An acidic protein surface with hydrophobic side chains scattered among its carboxylates poses a chemical problem: a binder must bury nonpolar area without leaving charged or hydrogen-bonding groups stripped of water and unpaired. The target here is the acyl carrier protein of Fructilactobacillus fructivorans, and the binder is a nanobody. All structures and binding outcomes below are computed, and none comes from an experiment.

Target sequence: MDREIVFKKVAEITSNRFKVPVDKVTDDLNFTNDLGADFIDMAGFIVELEDEFGDVFTSENTENISDVSDLVDVIIRDTDPKSKKHISKK

Starting nanobody: QVQLQESGGGLVQAGGSLRLSCAASGHLSLRTVIGWFRQAPGKEREFVGAILYAFPFTSYADSVKDRFTISRDNAKNTVYLEMNNLKPEDTAVYYCAAFNPDSDAVDPPELYDYWGQGTQVTVSS

In silico complex, binder last:
Amino acid sequence: MDREIVFKKVAEITSNRFKVPVDKVTDDLNFTNDLGADFIDMAGFIVELEDEFGDVFTSENTENISDVSDLVDVIIRDTDPKSKKHISKK
Amino acid sequence: QVQLQESGGGLVQAGGSLRLSCAASGHLSLRTVIGWFRQAPGKEREFVGAILYAFPFTSYADSVKDRFTISRDNAKNTVYLEMNNLKPEDTAVYYCAAFNPDSDAVDPPELYDYWGQGTQVTVSS
């Protein structure tokens, strides 16, 4: 999935969930520092993102998410056919 | 049904470091908050910090901010409390606890549905 398409969908969900104008959702938007997100906000946000993109999140790939760009990068990596099929040797 | 077990407590000298573990068994949802609390003799149970299980979203009490770090190991279904620069006033029984959020607060202990049995941390001067 193209990064611009993923970013736009994430920005719409962020705007709706956190009640901010979608044009204020930038790559650098930080969920804690800029949105003041609490634990229930983030829990519900994860559910909404999985409704849109499927089961793309794991506790492992969410370890370093702090801003919108981090989130988009996780989604792109998982929804890219090459990324989905690219499994390191186990 | 979630069961929590703390470990890693012990005796440590002031200025030292200690890492506590909270091993979870049973089903933890991606929405689950894991919190650390402590209770010194004769005092109320005190919030130390919390982490959202699926998302690296943490919160800390002011008294431990910059000294304590909460992390997780998802392969082991375990949350850690890394305590640095320990002081005698950090002496307490440390508990981990869990709940699924229905409010924006994480520090009241009455929100937590599941509790471990506690592990003793003693910091000598």
């Amino acid at each position: 999935m193209d990064r611009e398409i993923v970013f736009k969908k994430v920005a719409e969900i962020t705007s709706n969930r956190f009640k901010v104008p979608v044009d204020k959702v930038t790559d650098d938007l930080n969920f804690t520092n800029d949105l003041g997100a609490d634990f229930i906000d983030m829990a519900g946000f994860i559910v909404e993102l999985e409704d849109e993109f499927g089961d793309v999140f794991t506790s492992e790939n969410t370890e370093n998410i702090s801003d919108v760009s981090d989130l988009v990068d996780v989604i792109i990596r998982d929804t890219d056919p090459k990324s989905k099929k690219h499994i390191s040797k186990k | 049904q979630v069961q929590l077990q703390e470990s890693g407590g012990g005796l440590v000298q002031a200025g030292g470091s200690l890492r506590l573990s909270c091993a979870a068994s049973g089903h933890l949802s991606l929405r689950t908050v894991i919190g650390w609390f402590r209770q010194a003799p004769g005092k109320e149970r005190e919030f130390v910090g919390a982490i959202l299980y699926a998302f690296p979203f943490t919160s800390y009490a002011d008294s431990v901010k910059d000294r304590f770090t909460i992390s997780r190991d998802n392969a082991k279904n375990t949350v850690y409390l890394e305590m640095n620069n320990l002081k005698p006033e950090d002496t307490a029984v440390y508990y981990c606890a869990a709940f699924n959020p229905d409010s924006d607060a994480v520090d009241p202990p009455e929100l937590y549905d599941y509790w471990g049995q506690g592990t003793q941390v003693t910091v000598s001067s």

Numbering runs sequentially along each chain and follows no antibody scheme. Mutations are always in the binder, and each candidate is built from and compared with the incumbent, the best design so far.

## Candidate 1: F55A

F55A removes an aromatic ring from CDR2. Its contacts are unknown because the starting design has no reliable placement on the target. The candidate comes out behind in the prediction. It cannot be placed reliably either, so no contact explains the loss.

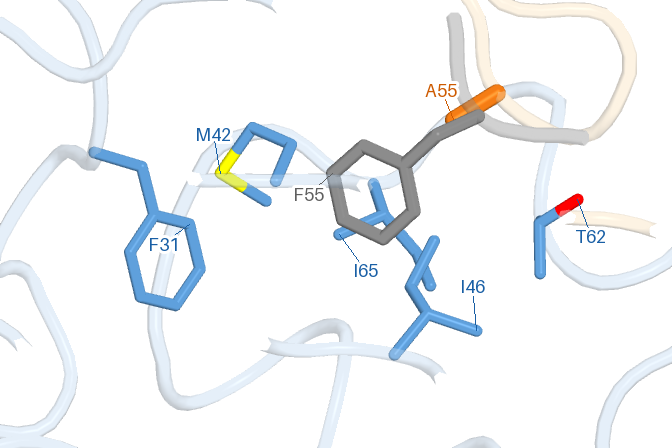
F55A near target M42, I46 and I65, with the old side chain gray, the new one orange and target residues blue. In every panel, a dashed line is a polar contact in that particular model; the description keeps to bonds found in a majority of the models.

## Candidate 2: S29T+A54F+F99N

S29T+A54F+F99N changes one residue in each CDR, none with assignable contacts. The modelled interface improves greatly, and this becomes the incumbent.

A defined binding mode emerges. Binder T29 rests against target V56 and F57, while binder F54 meets target T58, N61 and E63 and makes a main-chain hydrogen bond with I65. Binder N99 has no consistent partner. The new packing plausibly anchors two loops, but this comparison cannot divide the credit.

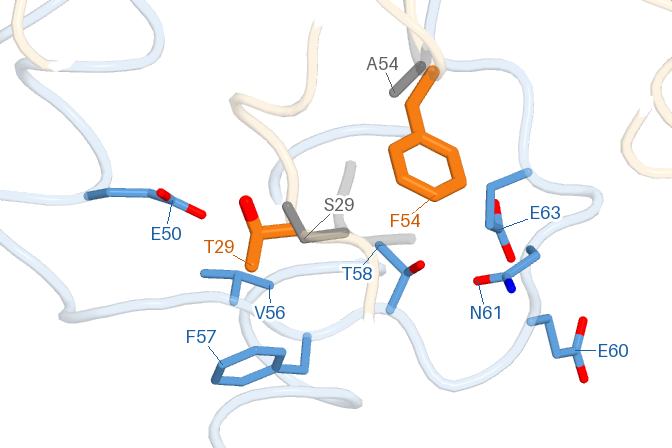
A54F and S29T near target V56, F57, T58, N61 and E63, with the old binder laid onto the new pose.

## Candidate 3: F54L

F54L replaces the ring lying against target T58, N61 and E63. Predicted affinity is essentially unchanged, and phenylalanine stays. Leucine keeps the main-chain bond to target I65 and contacts T58, T62 and I65, suggesting that a sizeable aliphatic group can serve here too.

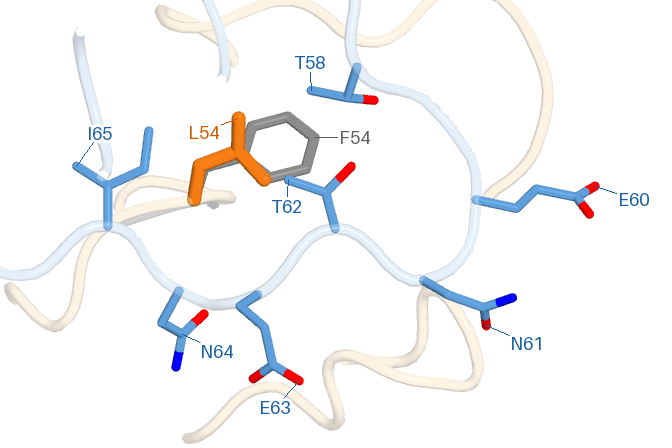
F54L beside target T58, N61, T62, E63 and I65.

## Candidate 4: H27Y

H27Y alters a CDR1 residue that leans on target F57. The candidate finishes level in the prediction and is not kept. Tyrosine meets the same partner, so either ring appears adequate. A new hydrogen bond from binder N77 to target N61 brings no evident advantage.

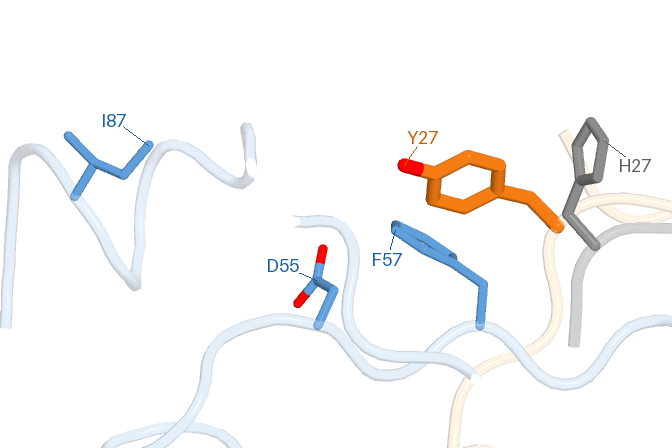
H27Y with target D55, F57 and I87.

## Candidate 5: L52S

L52S changes a CDR2 leucine seated among target F39, M42, A43 and I46. The modelled interaction gets weaker. Serine reaches only F39, probably leaving this nonpolar helical face poorly covered. Hydrogen bonds from the backbone of binder L28 and L30 to target T58 and E50 also disappear.

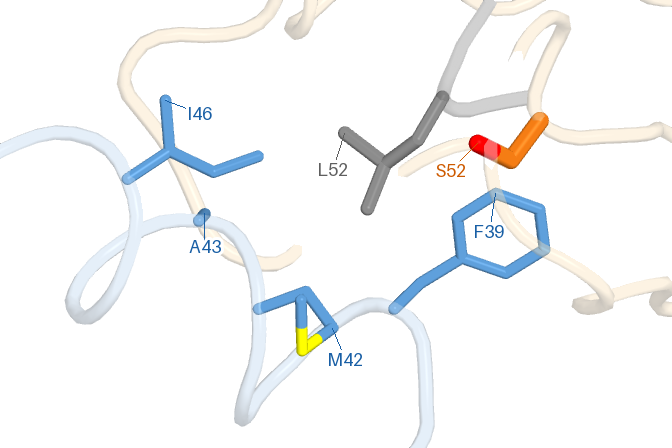
L52S facing target F39, M42, A43 and I46.

## Candidate 6: R31F

R31F replaces a CDR1 arginine that forms a salt bridge with target E50. The mutation is expected to enhance affinity and is carried forward.

Phenylalanine still touches target E50 and adds I46, L49 and V56. Binder L30 gains contact with target I65 and V74, and binder N100 takes over from L30 as a hydrogen-bond partner for E50. Burying nonpolar surface apparently outweighs the ion pair and the contacts lost with target F31 and F39.

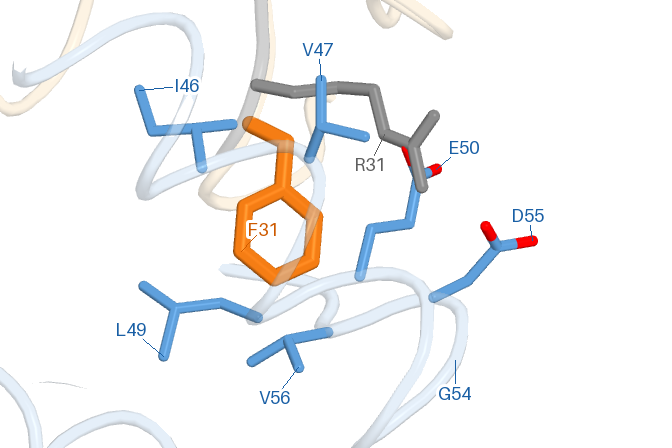
R31F among target I46, L49, E50 and V56.

## Candidate 7: L28F

L28F enlarges a CDR1 residue whose main chain pairs with that of target T58. The modelled interface holds steady, and leucine is retained. The pairing survives and the ring reaches target N61, but binder R72 loses hydrogen bonds to target T62 and N64. These gains and losses may cancel.

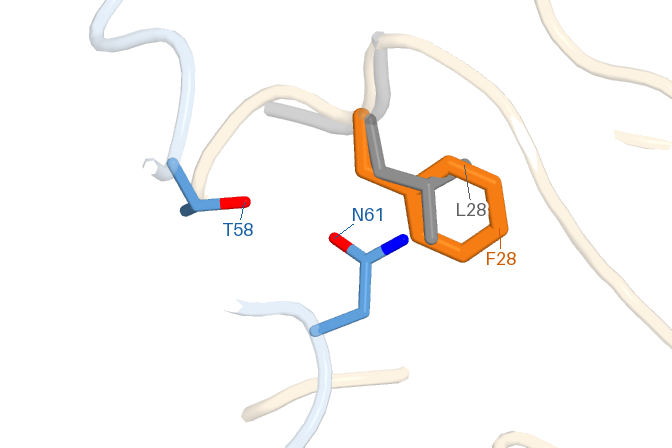
L28F next to target T58 and N61.

## Candidate 8: L28K+F54L+F57Y

L28K+F54L+F57Y spans two loops. Binder L28 pairs with target T58, binder F54 engages target T58, T62 and I65, and binder F57 covers target A37, D38, F39 and M42. The modelled interface deteriorates sharply.

The nanobody shifts, losing its main-chain bonds to target V56, T58 and I65. Binder K28 has no stable contact and L54 moves onto target I46, F57 and T62, although binder Y57 adds a hydrogen bond to the backbone of target F31. Because F54L alone is tolerated in an earlier incumbent, the other mutations or their combination are likelier causes.

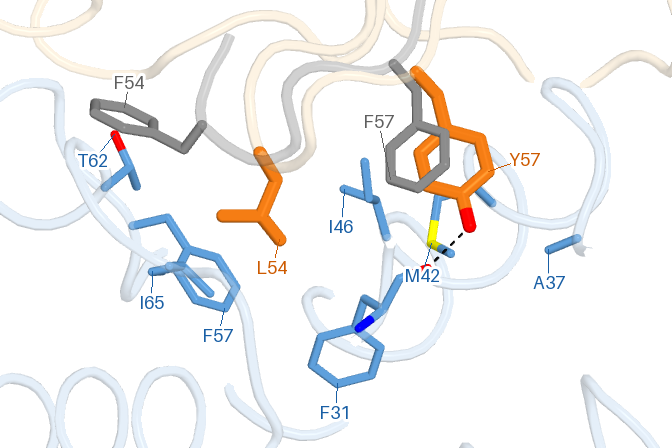
F57Y and F54L with target F31, A37, M42, I46, F57 and T62.

## Candidate 9: F31W

F31W enlarges the ring that contacts target I46, L49, E50 and V56. The candidate comes out ahead in the prediction and becomes the incumbent.

Tryptophan preserves all four contacts and adds a hydrogen bond to the backbone of target G54, while binder N100 loses its bond to target E50. Indole offers both a broad nonpolar face and an NH donor, which probably suits a hydrophobic patch bordered by exposed main chain.

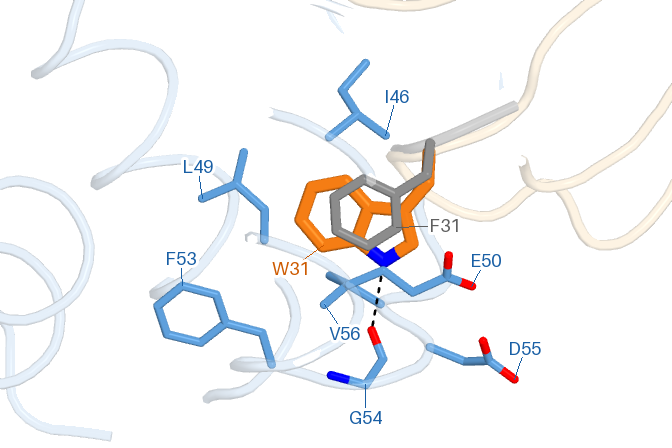
F31W with target I46, L49, E50, G54 and V56.

## Candidate 10: W31R+F55I+D102T

W31R+F55I+D102T replaces that tryptophan, the CDR2 ring touching target M42, I46, I65 and L71, and a CDR3 aspartate that grazes target V47. Together they are expected to reduce affinity greatly.

Arginine contacts only target E50, isoleucine loses target L71, and threonine has no lasting partner. The earlier results at position 31 make loss of the indole a likely contributor, though its share is not isolated.

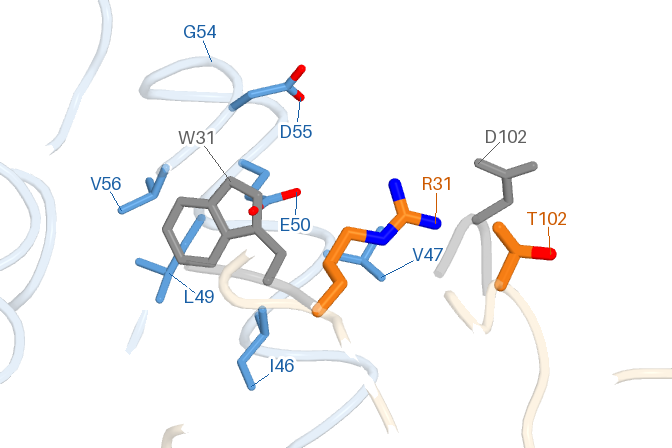
W31R and D102T near target I46, V47, L49, E50 and V56.

## Candidate 11: F55I+P56G+A105E

F55I+P56G+A105E alters the same CDR2 ring, the adjacent proline resting on target N64, and a CDR3 alanine without a regular contact. The candidate falls behind in the prediction.

Isoleucine retains target I46 and I65 but gives up M42 and L71, and neither glycine nor glutamate holds a contact. Reduced packing, a looser loop or added negative charge against an acidic target could each contribute.

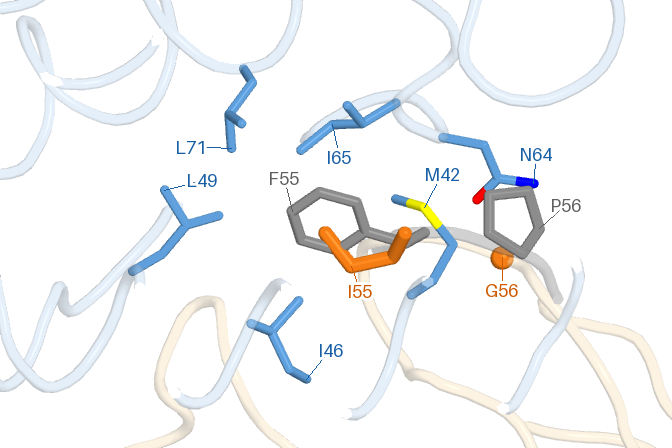
F55I and P56G near target M42, I46, N64, I65 and L71.

## Candidate 12: P101H

P101H replaces a CDR3 proline lying against target I46 and V47. The modelled interaction is about as strong as before, so proline stays. Histidine hydrogen-bonds to target E50 and D55 while binder D102 takes over the I46 and V47 contacts. The loop seems to trade one workable arrangement for another.

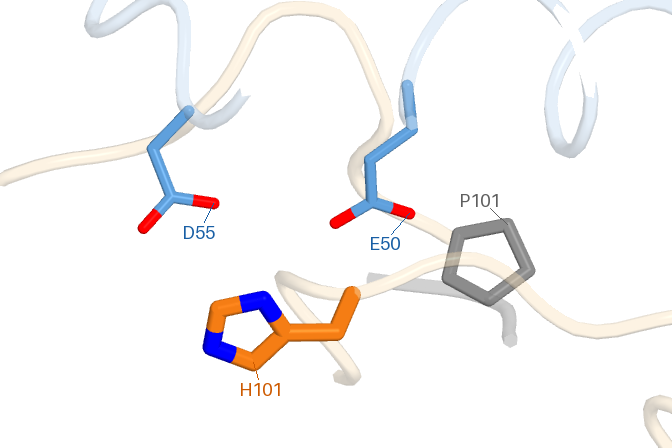
P101H with target E50 and D55, the old binder laid onto the new pose.

## Candidate 13: N100R

N100R puts a positive charge at a CDR3 position that only brushes target E50 and D55. Expected affinity hardly moves, and the incumbent stands. Arginine makes only marginal contact with E50, apparently too little to exploit the opposite charges.

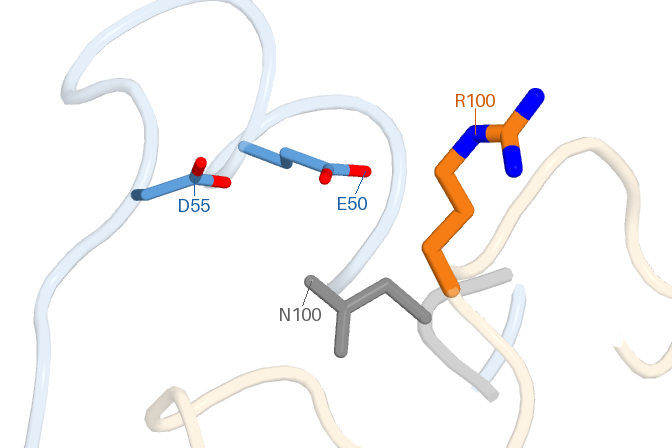
N100R near target E50 and D55.

## Candidate 14: L28F+N100R+D102T

In L28F+N100R+D102T, the original leucine pairs with target T58 and touches E60, while the two CDR3 residues skim target E50, D55 and V47. The prediction is roughly a tie, and nothing is carried forward.

Phenylalanine and threonine reproduce the old contacts, and arginine now forms salt bridges with target E50 and D55. The cost of desolvating these charges may offset their attraction.

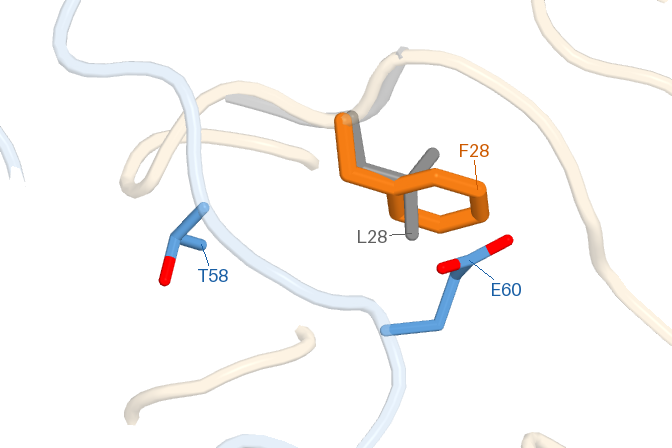
L28F beside target T58 and E60.

## Candidate 15: S103G

S103G removes a CDR3 side chain in glancing contact with target V47. The modelled interface is neither better nor worse, and serine remains. Glycine lightly touches target A43 and V47. Binder N100 gains hydrogen bonds to target E50 and D55 as binder P101 and D104 lose some packing, an apparently even exchange.

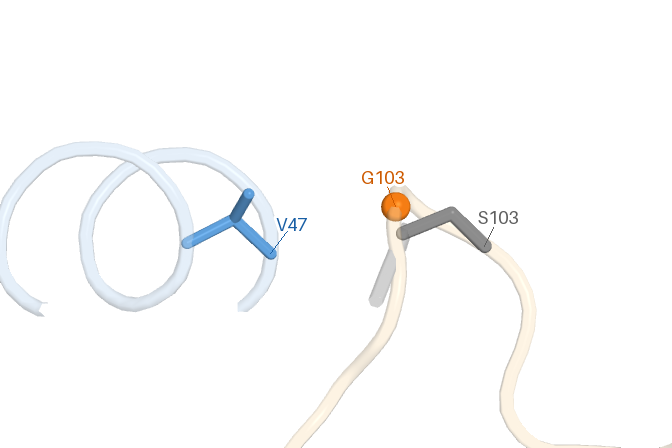
S103G near target V47.

## Candidate 16: L28Y+A50Y+F57W

L28Y+A50Y+F57W enlarges three residues. The leucine engages target T58 and E60, the CDR2 alanine touches target F39, and the phenylalanine covers target A37, D38, F39 and M42. The modelled interaction gets much weaker.

No reliable binding mode remains, so new contacts cannot be assigned. Crowding by two larger rings around target F39 is one possible cause.

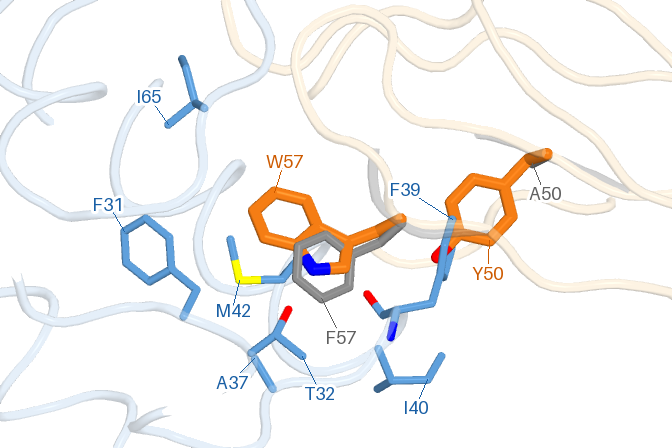
F57W and A50Y near target A37, F39 and M42, with the variant laid onto the earlier design's pose.

## Candidate 17: F54A

F54A restores the starting residue where the ring now contacts target T58, S59, E60 and T62 and the main chain pairs with I65. The candidate comes out far behind in the prediction.

Alanine scarcely reaches target T62, and the main-chain bond is gone. Binder F55 and P56 also lose target L71 and N64. Since leucine is tolerated earlier, hydrophobic bulk here probably holds this stretch of CDR2 in place.

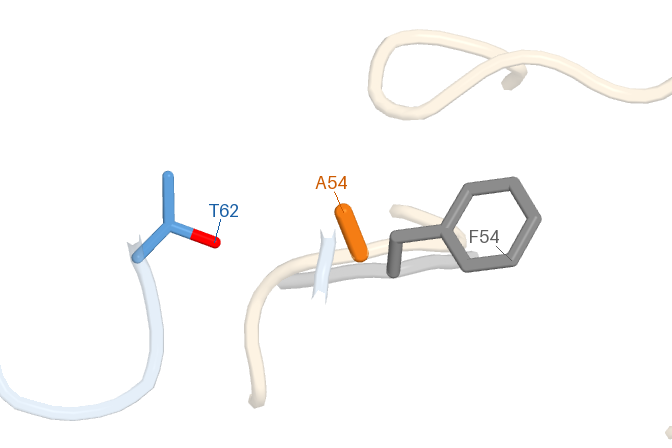
F54A beside target T62, with the old binder laid onto the new pose.

## Candidate 18: L30H

L30H changes a CDR1 leucine that pairs with the backbone of target V56 and nestles against V56, T58 and V74. The modelled interface deteriorates severely. The nanobody can no longer be placed with confidence, possibly because a polar imidazole fits badly in this largely nonpolar recess.

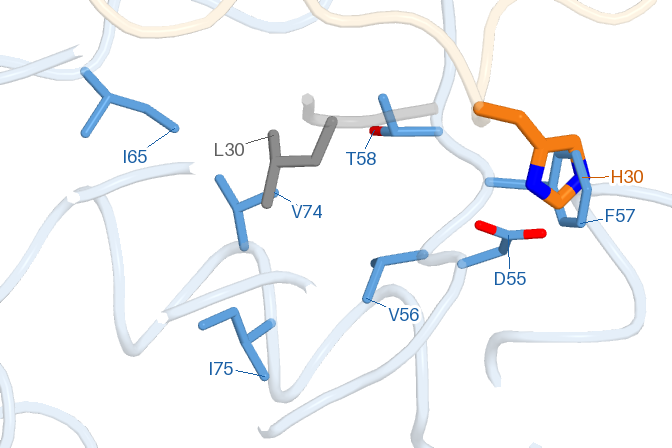
L30H near target V56, T58 and V74, with the variant laid onto the earlier design's pose.

## Candidate 19: L52Y

L52Y puts a phenol in place of the leucine contacting target F39, M42, A43 and I46. It is expected to reduce affinity substantially. No dependable pose is left to inspect, but the serine and tyrosine results together suggest a site that needs nonpolar filling and has little spare room.

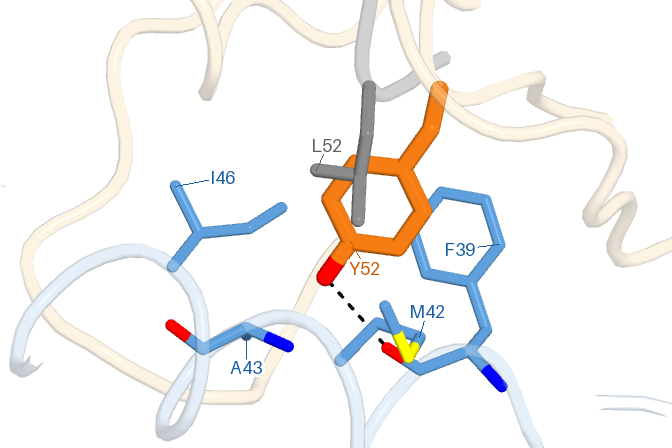
L52Y with target F39, M42, A43 and I46.

## The resulting design

Candidate 9 is the best overall. It carries S29T+R31W+A54F+F99N, comes out far ahead of the start in the prediction, and has a confidently modelled interface.

Final sequence: QVQLQESGGGLVQAGGSLRLSCAASGHLTLWTVIGWFRQAPGKEREFVGAILYFFPFTSYADSVKDRFTISRDNAKNTVYLEMNNLKPEDTAVYYCAANNPDSDAVDPPELYDYWGQGTQVTVSS

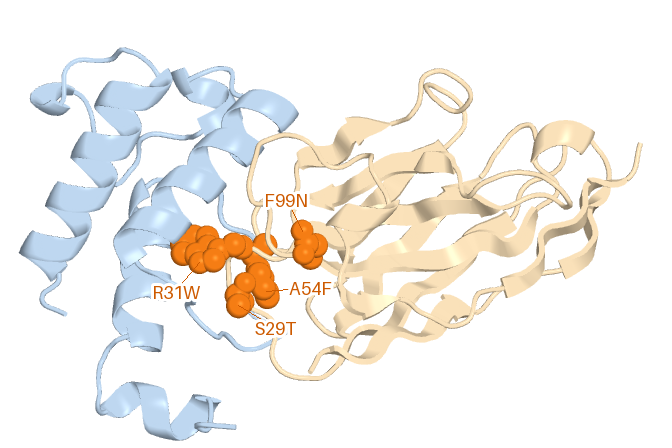
The whole final complex, with the target pale blue, the binder pale orange and side chains that differ from the start as orange spheres.

## What the predictions favor

The predictions favor hydrophobic coverage of the target helix bearing F39, M42, I46 and L49, combined with main-chain hydrogen bonds to target V56, T58 and I65. CDR1 and CDR2 carry most of this interface, supported by hydrogen bonds from binder framework residues R72 and N77.

On the binder, position 31 favors a large aromatic residue, with tryptophan ahead of phenylalanine and phenylalanine ahead of arginine. Position 54 needs hydrophobic bulk, supplied by phenylalanine or leucine. Leucine is the best residue tried at 30 and 52. Keeping F55, P56, F57 and the small A50 also looks preferable, although that evidence comes mostly from combined mutations. The separate contributions of T29 and N99 are unresolved.

Binder positions 27 and 28 accept tyrosine and phenylalanine, respectively, without predicted gain, and extra CDR3 hydrogen bonds or salt bridges to target E50 and D55 bring no clear benefit. The changes to avoid are polar substitutions at binder positions 30, 31 and 52, truncation at 54, and added bulk facing target F39.